User: The surface this antibody covers is mostly a helical face of the target, crowded with acidic and basic side chains, plus a histidine-rich loop beside it. The target is a cupin 2 conserved barrel domain-containing protein from Candidatus Uhrbacteria, and the binder is an Fv, a heavy and a light variable domain.
Target sequence: MSTSIPQLQDAERLDLGGYTVYIVSATHARSEGYVELPPGKEMQRHHRSVEERLKQIEGDSVVTVFGNDGEPVVHELPRGAELNIPAVTEHIHANPYGKPSLTHWRFEGDIIDTLEEQRMLAKRLEEERST
Starting heavy and light sequences: VH: QVQLTESGPGLVAPSQSLSITCTVSGFSLSIHFIHWVRQPPGKGLEWLVVILSNGITMYNSALKSRLSISKDNSKSQVFLKMNSLQTDDTAMYYCARGGSMTYWGQGTTLTVSS VL: DIELTQSPATLSVTPGDSVSLSCRASQSVGNFLHWYQQKSHESPRLLIKYDNILESGIPSRFSGSGSGTDFTLSINSVETEDFGMYFCQQNQYFSLTFGGGTKLEIK

Co-folded model of the target and the binder:
Amino acid sequence: MSTSIPQLQDAERLDLGGYTVYIVSATHARSEGYVELPPGKEMQRHHRSVEERLKQIEGDSVVTVFGNDGEPVVHELPRGAELNIPAVTEHIHANPYGKPSLTHWRFEGDIIDTLEEQRMLAKRLEEERST
Amino acid sequence: QVQLTESGPGLVAPSQSLSITCTVSGFSLSIHFIHWVRQPPGKGLEWLVVILSNGITMYNSALKSRLSISKDNSKSQVFLKMNSLQTDDTAMYYCARGGSMTYWGQGTTLTVSS
Amino acid sequence: DIELTQSPATLSVTPGDSVSLSCRASQSVGNFLHWYQQKSHESPRLLIKYDNILESGIPSRFSGSGSGTDFTLSINSVETEDFGMYFCQQNQYFSLTFGGGTKLEIK
């Protein structure tokens, strides 16, 4: 496991039921962080209000993007690959491979409400594990 | 611009059910999440429930057996139901957006009285 | 549930005074503590989020401090528009809870 990403040491960590989101910085103007997907894990199908810019940092991942008619386009993200996901575009970010995936994400716009929602979900999941 | 507007019946008899609606504009319920909060006259604020963008709900544990929340993203509406109303359910009912509740509606008054 | 105890219940001051309002949690809520102002016949207004982050549009005379179980809202040189109710709220644990409030009133 690489330890070359010093931003992760101080980042806010959200455990979201089998994958982890790291928030490095978040303002109403821009936000950035990372997502770590263990082998075989995927995020729920979702969309964002702002264009999402991805860069694959460690391991590999796959992003499936759905058009207006629901037809999927699969984007493989090997290490170093970049992908822009337009605003209000449904997608699934997954790691179908055998190694952990780490992907940098960035938004040039306001997603504070989305990050707060992820915090609430992470807290709910933590409480469910403790009870 | 972001707006939330509550609407409800105003006056309801004890033992009946409340149904109130939060209508939103300037944002999408498929992206943002909504709380309900109430305030009895002259008293403090009580959190009731939240519905997340993906439909996951979390309820105030003391009221969970009497509450249900749902939404219709296409109509930009969130619905709160509360059963078995009593006079101490008399309050202003607010909907609010955000984890730190940045945006609030103006509230709708519910009076529970015979 | 997390109990938030605000003190004092009422604080009577003259415009220009500096004041501090206390919020104490029954167990640690980290920095997941927020402050709201509510004027008569109005909806609550967010002032401070996550302990000490000033909400956009809120005057810089408002500030938050503390952590864990003991939190303070400070108002530097109270203005006439600041009179009203102040509530703290935690979202570290479910159910989300508010404090009972502090009334800031003119002496």
What holds the starting design there?

Model: Poses and rankings alike are computer predictions, judged by how a model scores the interface, and nothing here is measured. Residues are counted straight along each chain. In the modelled pose, the heavy chain sits over target D113, E116, E117 and M120: heavy R97 forms a salt bridge with D113, heavy S53 hydrogen-bonds to E117, and heavy F33 lies across the helix. Heavy S30 and I31 reach the loop at H47. The light chain covers the other end, with light F32 on K123, light Y50 on E116, and light F94 against M120 and E127.

User: Take a mutant with heavy S30T, heavy N54Q and light N91T together. Does it give the binder better predicted affinity than the starting design has?

Model: Yes, better predicted affinity, so all three mutations carry forward and this mutant becomes the incumbent. Heavy T30, in CDR-H1, keeps the hydrogen bond to target H47. Heavy Q54, in CDR-H2, loses N54's hydrogen bond to Q44 and makes only slight contact with the loop. Light T91, in CDR-L3, loses a backbone hydrogen bond to K123. Heavy I31 gains contact with R48. Two bonds go and the ranking still rises, so the contacts don't account for the gain, and the three mutations can't be separated here.

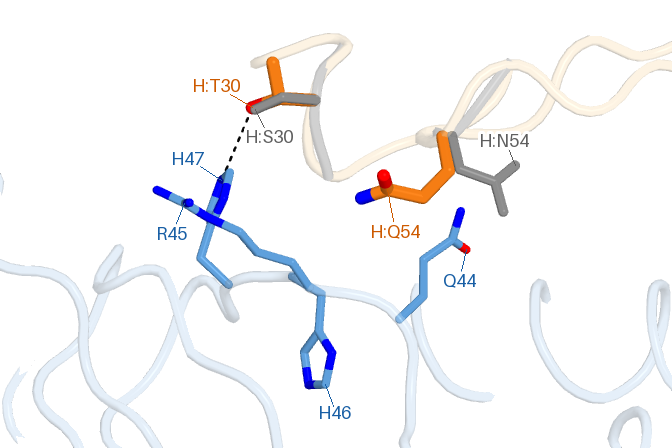
Heavy N54Q and S30T near target Q44, R45, H46 and H47, with old side chains gray, new ones orange and target residues blue. These views use one predicted model apiece and draw its polar contacts as dashes; the discussion ignores those that don't recur across predictions.

User: How would heavy I56N, heavy G99F and light F32T, combined, change the engagement with the target?

Model: They weaken it greatly in the prediction, and the incumbent stays. Heavy I56, in CDR-H2, lies lightly near L121 and R124; N56 still rests on L121. Heavy G99, in CDR-H3, gives a backbone hydrogen bond to E116; F99 replaces it with side-chain contact on E116 and M120. Light F32, in CDR-L1, covers K123, and T32 has no lasting contact. Heavy H35 also loses M120. One likely factor is size: a bulky ring where glycine was may push the heavy chain out of place. Still, the three mutations share the blame.

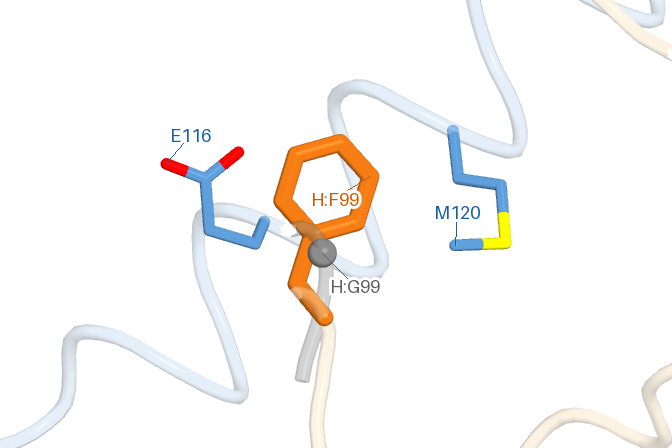
Heavy G99F beside target E116 and M120.

User: I'm deciding whether to order the light L96V mutant. Is it predicted to bind better or worse than the incumbent?

Model: Worse; predicted binding drops a long way, and the incumbent stands. Light L96 sits in CDR-L3 and only grazes target M120. V96 loses even that, while light F94 picks up contact with K123 and heavy I31 lets go of R48. Valine is the smaller side chain, so it may fill the space near M120 less well, but such a light contact hardly explains so large a fall.

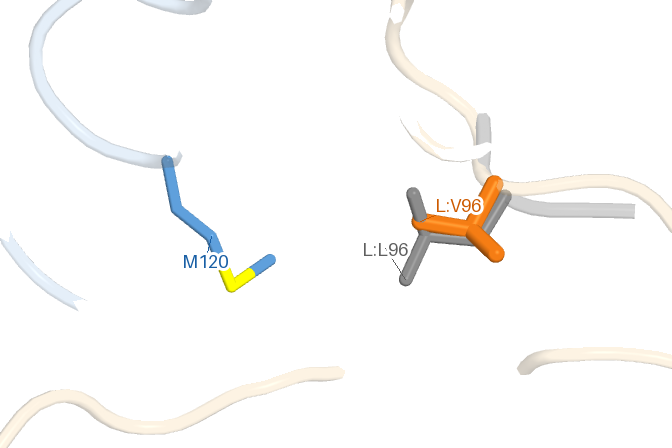
Light L96V near target M120.

User: Is predicted binding lost with light G30K?

Model: No, it's gained: the mutant is predicted to bind better, and K30 carries forward in the new incumbent. This CDR-L1 position has no steady contact with the target as glycine, and none as lysine. The contacts therefore give no reason for the gain. A general pull between lysine's positive charge and the acidic residues on this surface is possible, but nothing in the pose shows it.

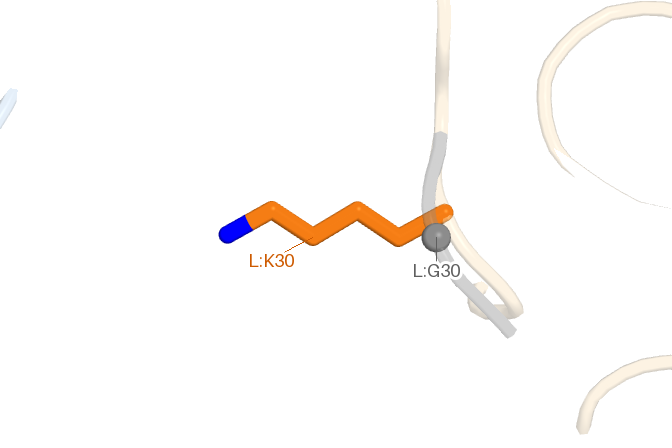
Light G30K, with no target residue close enough to be drawn.

User: Does heavy F33L give better predicted affinity than the incumbent has?

Model: Yes, better predicted affinity, and L33 joins the incumbent. Heavy F33, in CDR-H1, spreads over target E116, E117 and M120. L33 is smaller and keeps only E117. In exchange, heavy S100 in CDR-H3 now hydrogen-bonds to E116 through both its backbone and its side chain. A plausible reading is that the smaller residue leaves room for CDR-H3 to come closer to E116.

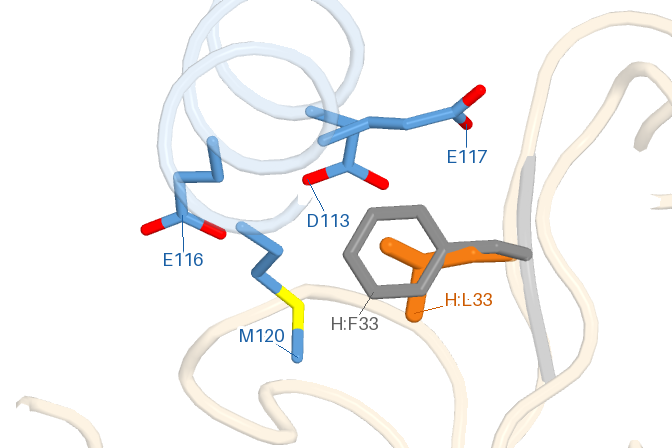
Heavy F33L near target D113, E116, E117 and M120.

User: How would heavy H35S, heavy R97N and heavy G98H, made together, change the engagement?

Model: They weaken it severely in the prediction, and the incumbent is kept. Before the change, heavy H35 rests on target M120, heavy R97 holds D113 by a salt bridge, and heavy G98 lightly touches D113 and E116. For the mutant, the model settles on no binding arrangement it can trust, so no new contacts can be read. Asparagine has no charge to pair with D113, which probably hurts, but the other two mutations could contribute as much.

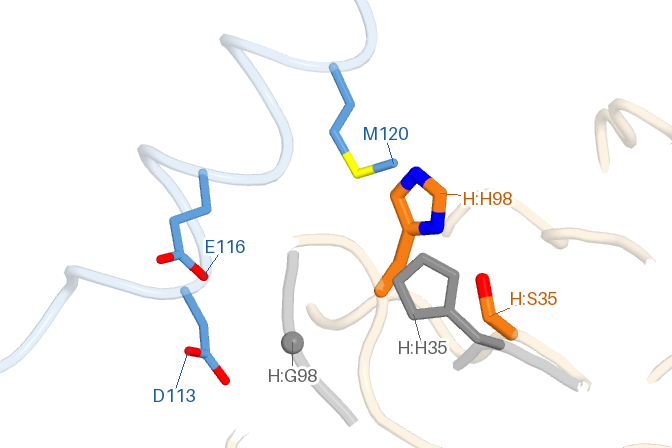
Heavy G98H and H35S, laid onto the earlier design's pose, near target D113, E116 and M120.

User: I'm considering the heavy S53T mutant. Is it predicted to bind better or worse than the incumbent?

Model: Neither; predicted binding is about the same, so the incumbent keeps S53. This CDR-H2 serine hydrogen-bonds to target E117 through its backbone and its side chain. T53 retains both bonds and adds some side-chain contact with E117. Threonine has the same hydroxyl group plus a methyl, which fits with so little changing.

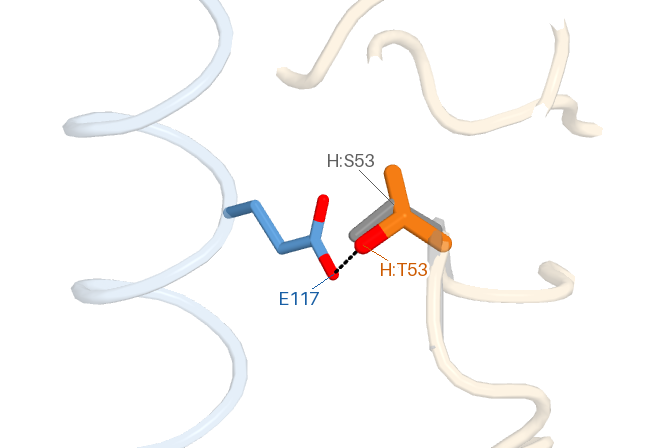
Heavy S53T beside target E117.

User: Is predicted binding lost with heavy L33Y?

Model: Yes, predicted binding declines sharply, and L33 stays in the incumbent. Y33 keeps target E117 and adds M120, so it touches more of the helix itself. Its neighbors lose out: the backbone hydrogen bond from heavy S100 to E116 goes, as do light Q92's hydrogen bond to K123 and heavy I31's contact with R48. Heavy K64 also ends up near R124, positive against positive. As with F33, a large ring here seems to cost contacts elsewhere, which suggests that size is the problem.

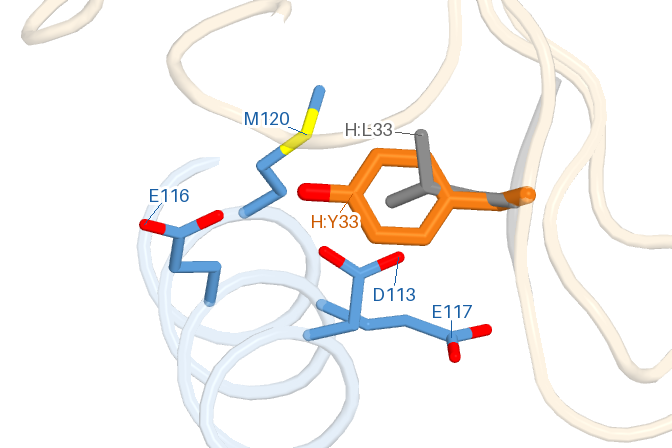
Heavy L33Y near target D113, E116, E117 and M120.

User: Does heavy H32I give better predicted affinity than the incumbent has?

Model: No, poorer predicted affinity, so H32 remains. Heavy H32, in CDR-H1, both hydrogen-bonds to target D113 and lies against it. I32 keeps the contact but not the bond, and heavy I31 loses R48, while heavy L52 gains L121. Isoleucine is greasy and can't answer an acidic residue with a hydrogen bond, which probably explains much of the drop.

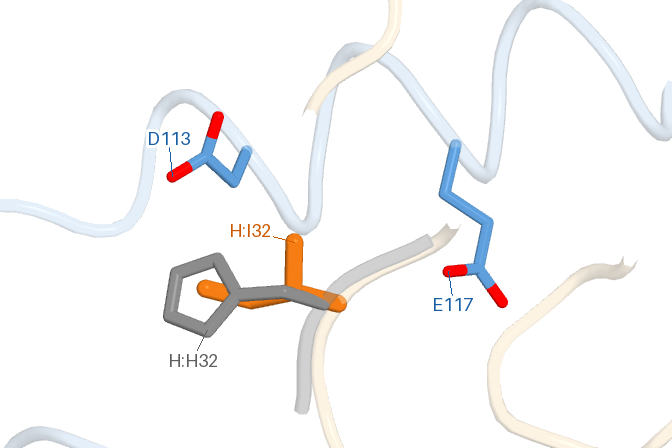
Heavy H32I near target D113 and E117.

User: How would heavy R97Y change the engagement?

Model: It weakens it greatly in the prediction, and the incumbent keeps R97. That CDR-H3 arginine makes a salt bridge with target D113. Y97 still hydrogen-bonds to D113 and lies against it, and heavy M58 gains M120, yet the ranking falls far. The likeliest reason is charge: tyrosine is neutral, and a hydrogen bond doesn't seem to make up for the lost ion pair. Heavy K64 near R124 may add some repulsion.

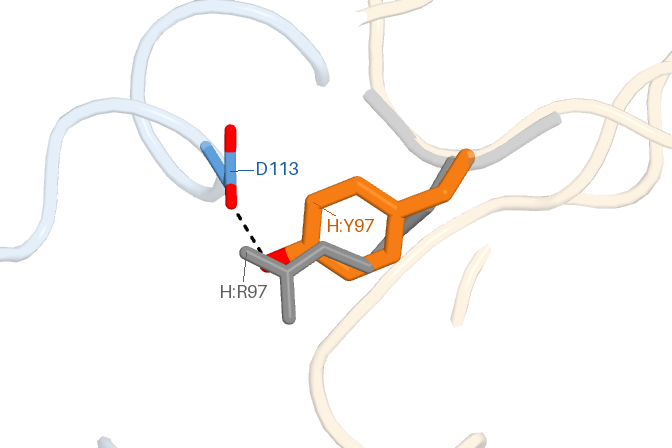
Heavy R97Y beside target D113.

User: I'm also weighing heavy S53N. Is that mutant predicted to bind better or worse than the incumbent?

Model: Worse; predicted binding drops, and S53 stays. N53 keeps both hydrogen bonds to target E117 and adds side-chain contact, much as T53 does, and light K49 even gains a hydrogen bond to H28. On contacts alone it looks no poorer than the incumbent, so they don't explain the result. All that can be said is that threonine is tolerated here and asparagine is not favored.

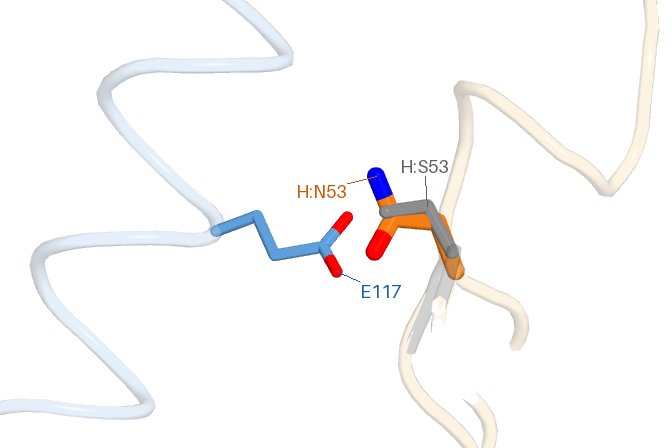
Heavy S53N beside target E117.

User: Is predicted binding lost with heavy Q54N, which puts the original residue back?

Model: No, it's preserved: predicted binding is about equal, and the incumbent keeps Q54. N54 regains the hydrogen bond to target Q44, where Q54 has only slight contact with R45, H46 and E117. That bond seems to be worth little, perhaps because it joins two uncharged groups at the rim. It also hints that N54Q added little to the first mutant's gain.

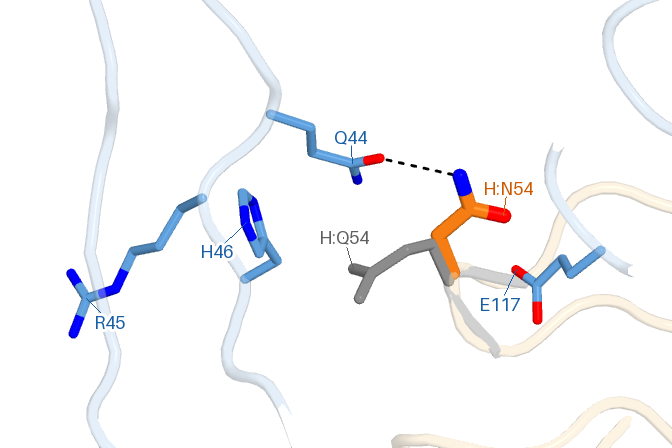
Heavy Q54N near target Q44, R45, H46 and E117.

User: Does combining heavy G98N, light F32I and light Y50N give better predicted affinity than the incumbent has?

Model: No, much poorer predicted affinity, and none of the three is kept. Heavy N98 gains a hydrogen bond to target D113. On the light chain, I32 only brushes K123, which F32 covered, and N50 has no steady contact where Y50 both hydrogen-bonded to E116 and lay against it. Heavy S100's backbone bond to E116 and light Q92's bond to K123 go too. Losing two aromatic side chains probably outweighs the new bond, though no single mutation can be blamed.

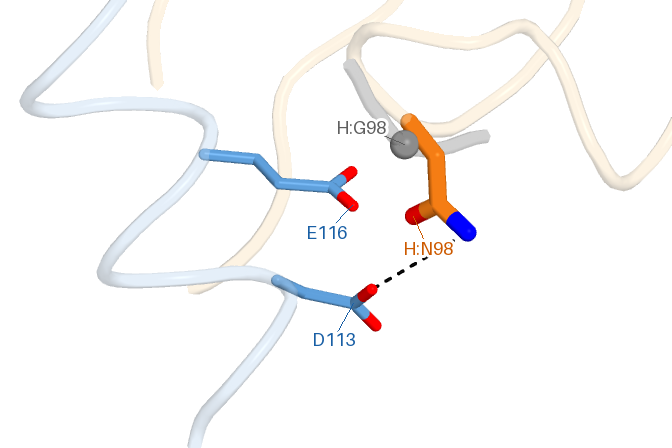
Heavy G98N near target D113 and E116.

User: How would heavy H32Y, heavy I56D and heavy R97Y together change the engagement?

Model: They weaken it greatly in the prediction, and the incumbent is unchanged. Y32 lies against target D113 without H32's hydrogen bond. D56 swaps I56's contact with L121 and R124 for a salt bridge with R124. Y97 again has a hydrogen bond to D113 in place of R97's salt bridge. Since R97Y alone is predicted to do great harm, it probably drives much of this fall, and the new ion pair at R124 doesn't rescue it. The separate effects of H32Y and I56D stay unknown.

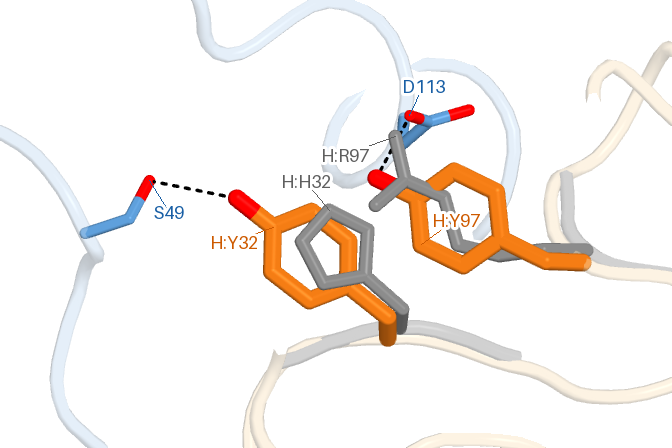
Heavy H32Y and R97Y near target S49 and D113.

User: I'm deciding on the light F94V mutant. Is it predicted to bind better or worse than the incumbent?

Model: Worse; predicted binding falls far, and F94 stays. Light F94, in CDR-L3, lies over target M120, R124 and E127, and its backbone hydrogen-bonds to E127. V94 keeps only a faint touch on E127. New contacts from heavy T57 to R124 and heavy M58 to M120 don't compensate. Valine is probably too small to cover what the phenylalanine ring covers.

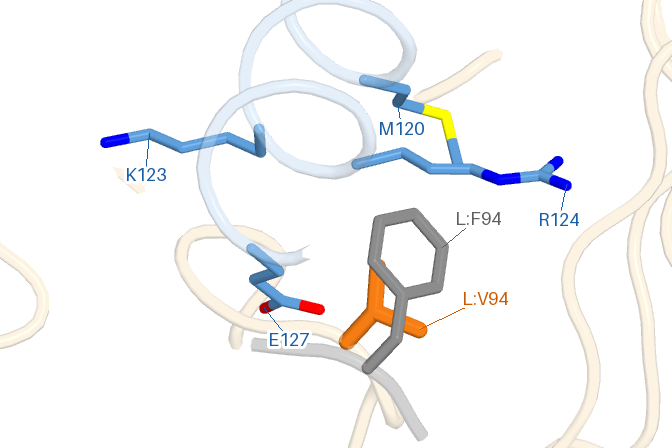
Light F94V near target M120, K123, R124 and E127.

User: So which design is the overall best, and what does this target want from a binder?

Model: The best is the incumbent carrying heavy S30T, F33L and N54Q with light G30K and N91T. It is predicted to bind far better than the starting design, with a confident modelled interface.
Final heavy and light sequences: VH: QVQLTESGPGLVAPSQSLSITCTVSGFSLTIHLIHWVRQPPGKGLEWLVVILSQGITMYNSALKSRLSISKDNSKSQVFLKMNSLQTDDTAMYYCARGGSMTYWGQGTTLTVSS VL: DIELTQSPATLSVTPGDSVSLSCRASQSVKNFLHWYQQKSHESPRLLIKYDNILESGIPSRFSGSGSGTDFTLSINSVETEDFGMYFCQQTQYFSLTFGGGTKLEIK

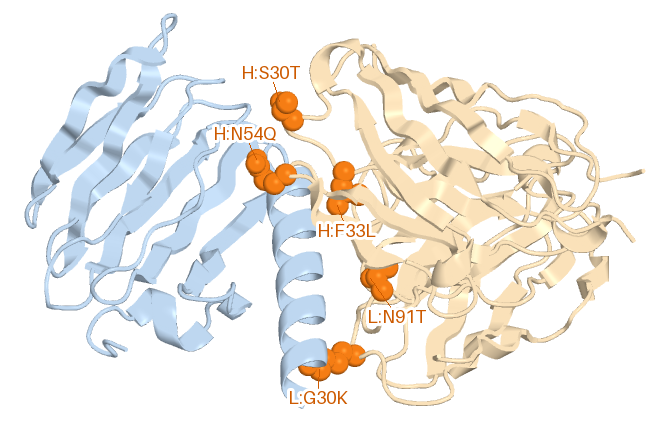
The whole final complex, target pale blue and binder pale orange, with the side chains that differ from the start as orange spheres.

User: And the general lessons?

Model: The predictions favor matching the acidic helix with charge and hydrogen bonds. Heavy position 97 wants arginine for D113; tyrosine alone is costly even with a hydrogen bond. Heavy 32 favors histidine, which also bonds to D113, over isoleucine. Heavy 53 wants a small hydroxyl residue facing E117: serine or threonine, not asparagine.

Size matters in the middle. Heavy 33 favors leucine over phenylalanine or tyrosine, apparently because it lets S100 reach E116. Heavy 98 and 99 are best left as glycine, though their replacements were only tried alongside other mutations.

The light chain needs bulk at its end of the helix. Phenylalanine at 94 covers M120, R124 and E127, and leucine at 96 is favored over valine. Aromatic residues at 32 and 50, facing K123 and E116, look worth keeping, with the same doubt about combined mutations. Lysine at light 30 helps for reasons the contacts don't show.

Heavy 54, at the rim, matters little. Above all, avoid giving up the D113 salt bridge, crowding heavy 33, or shrinking light 94. A new contact is no guarantee of a gain: several mutants make one and are still predicted to bind worse.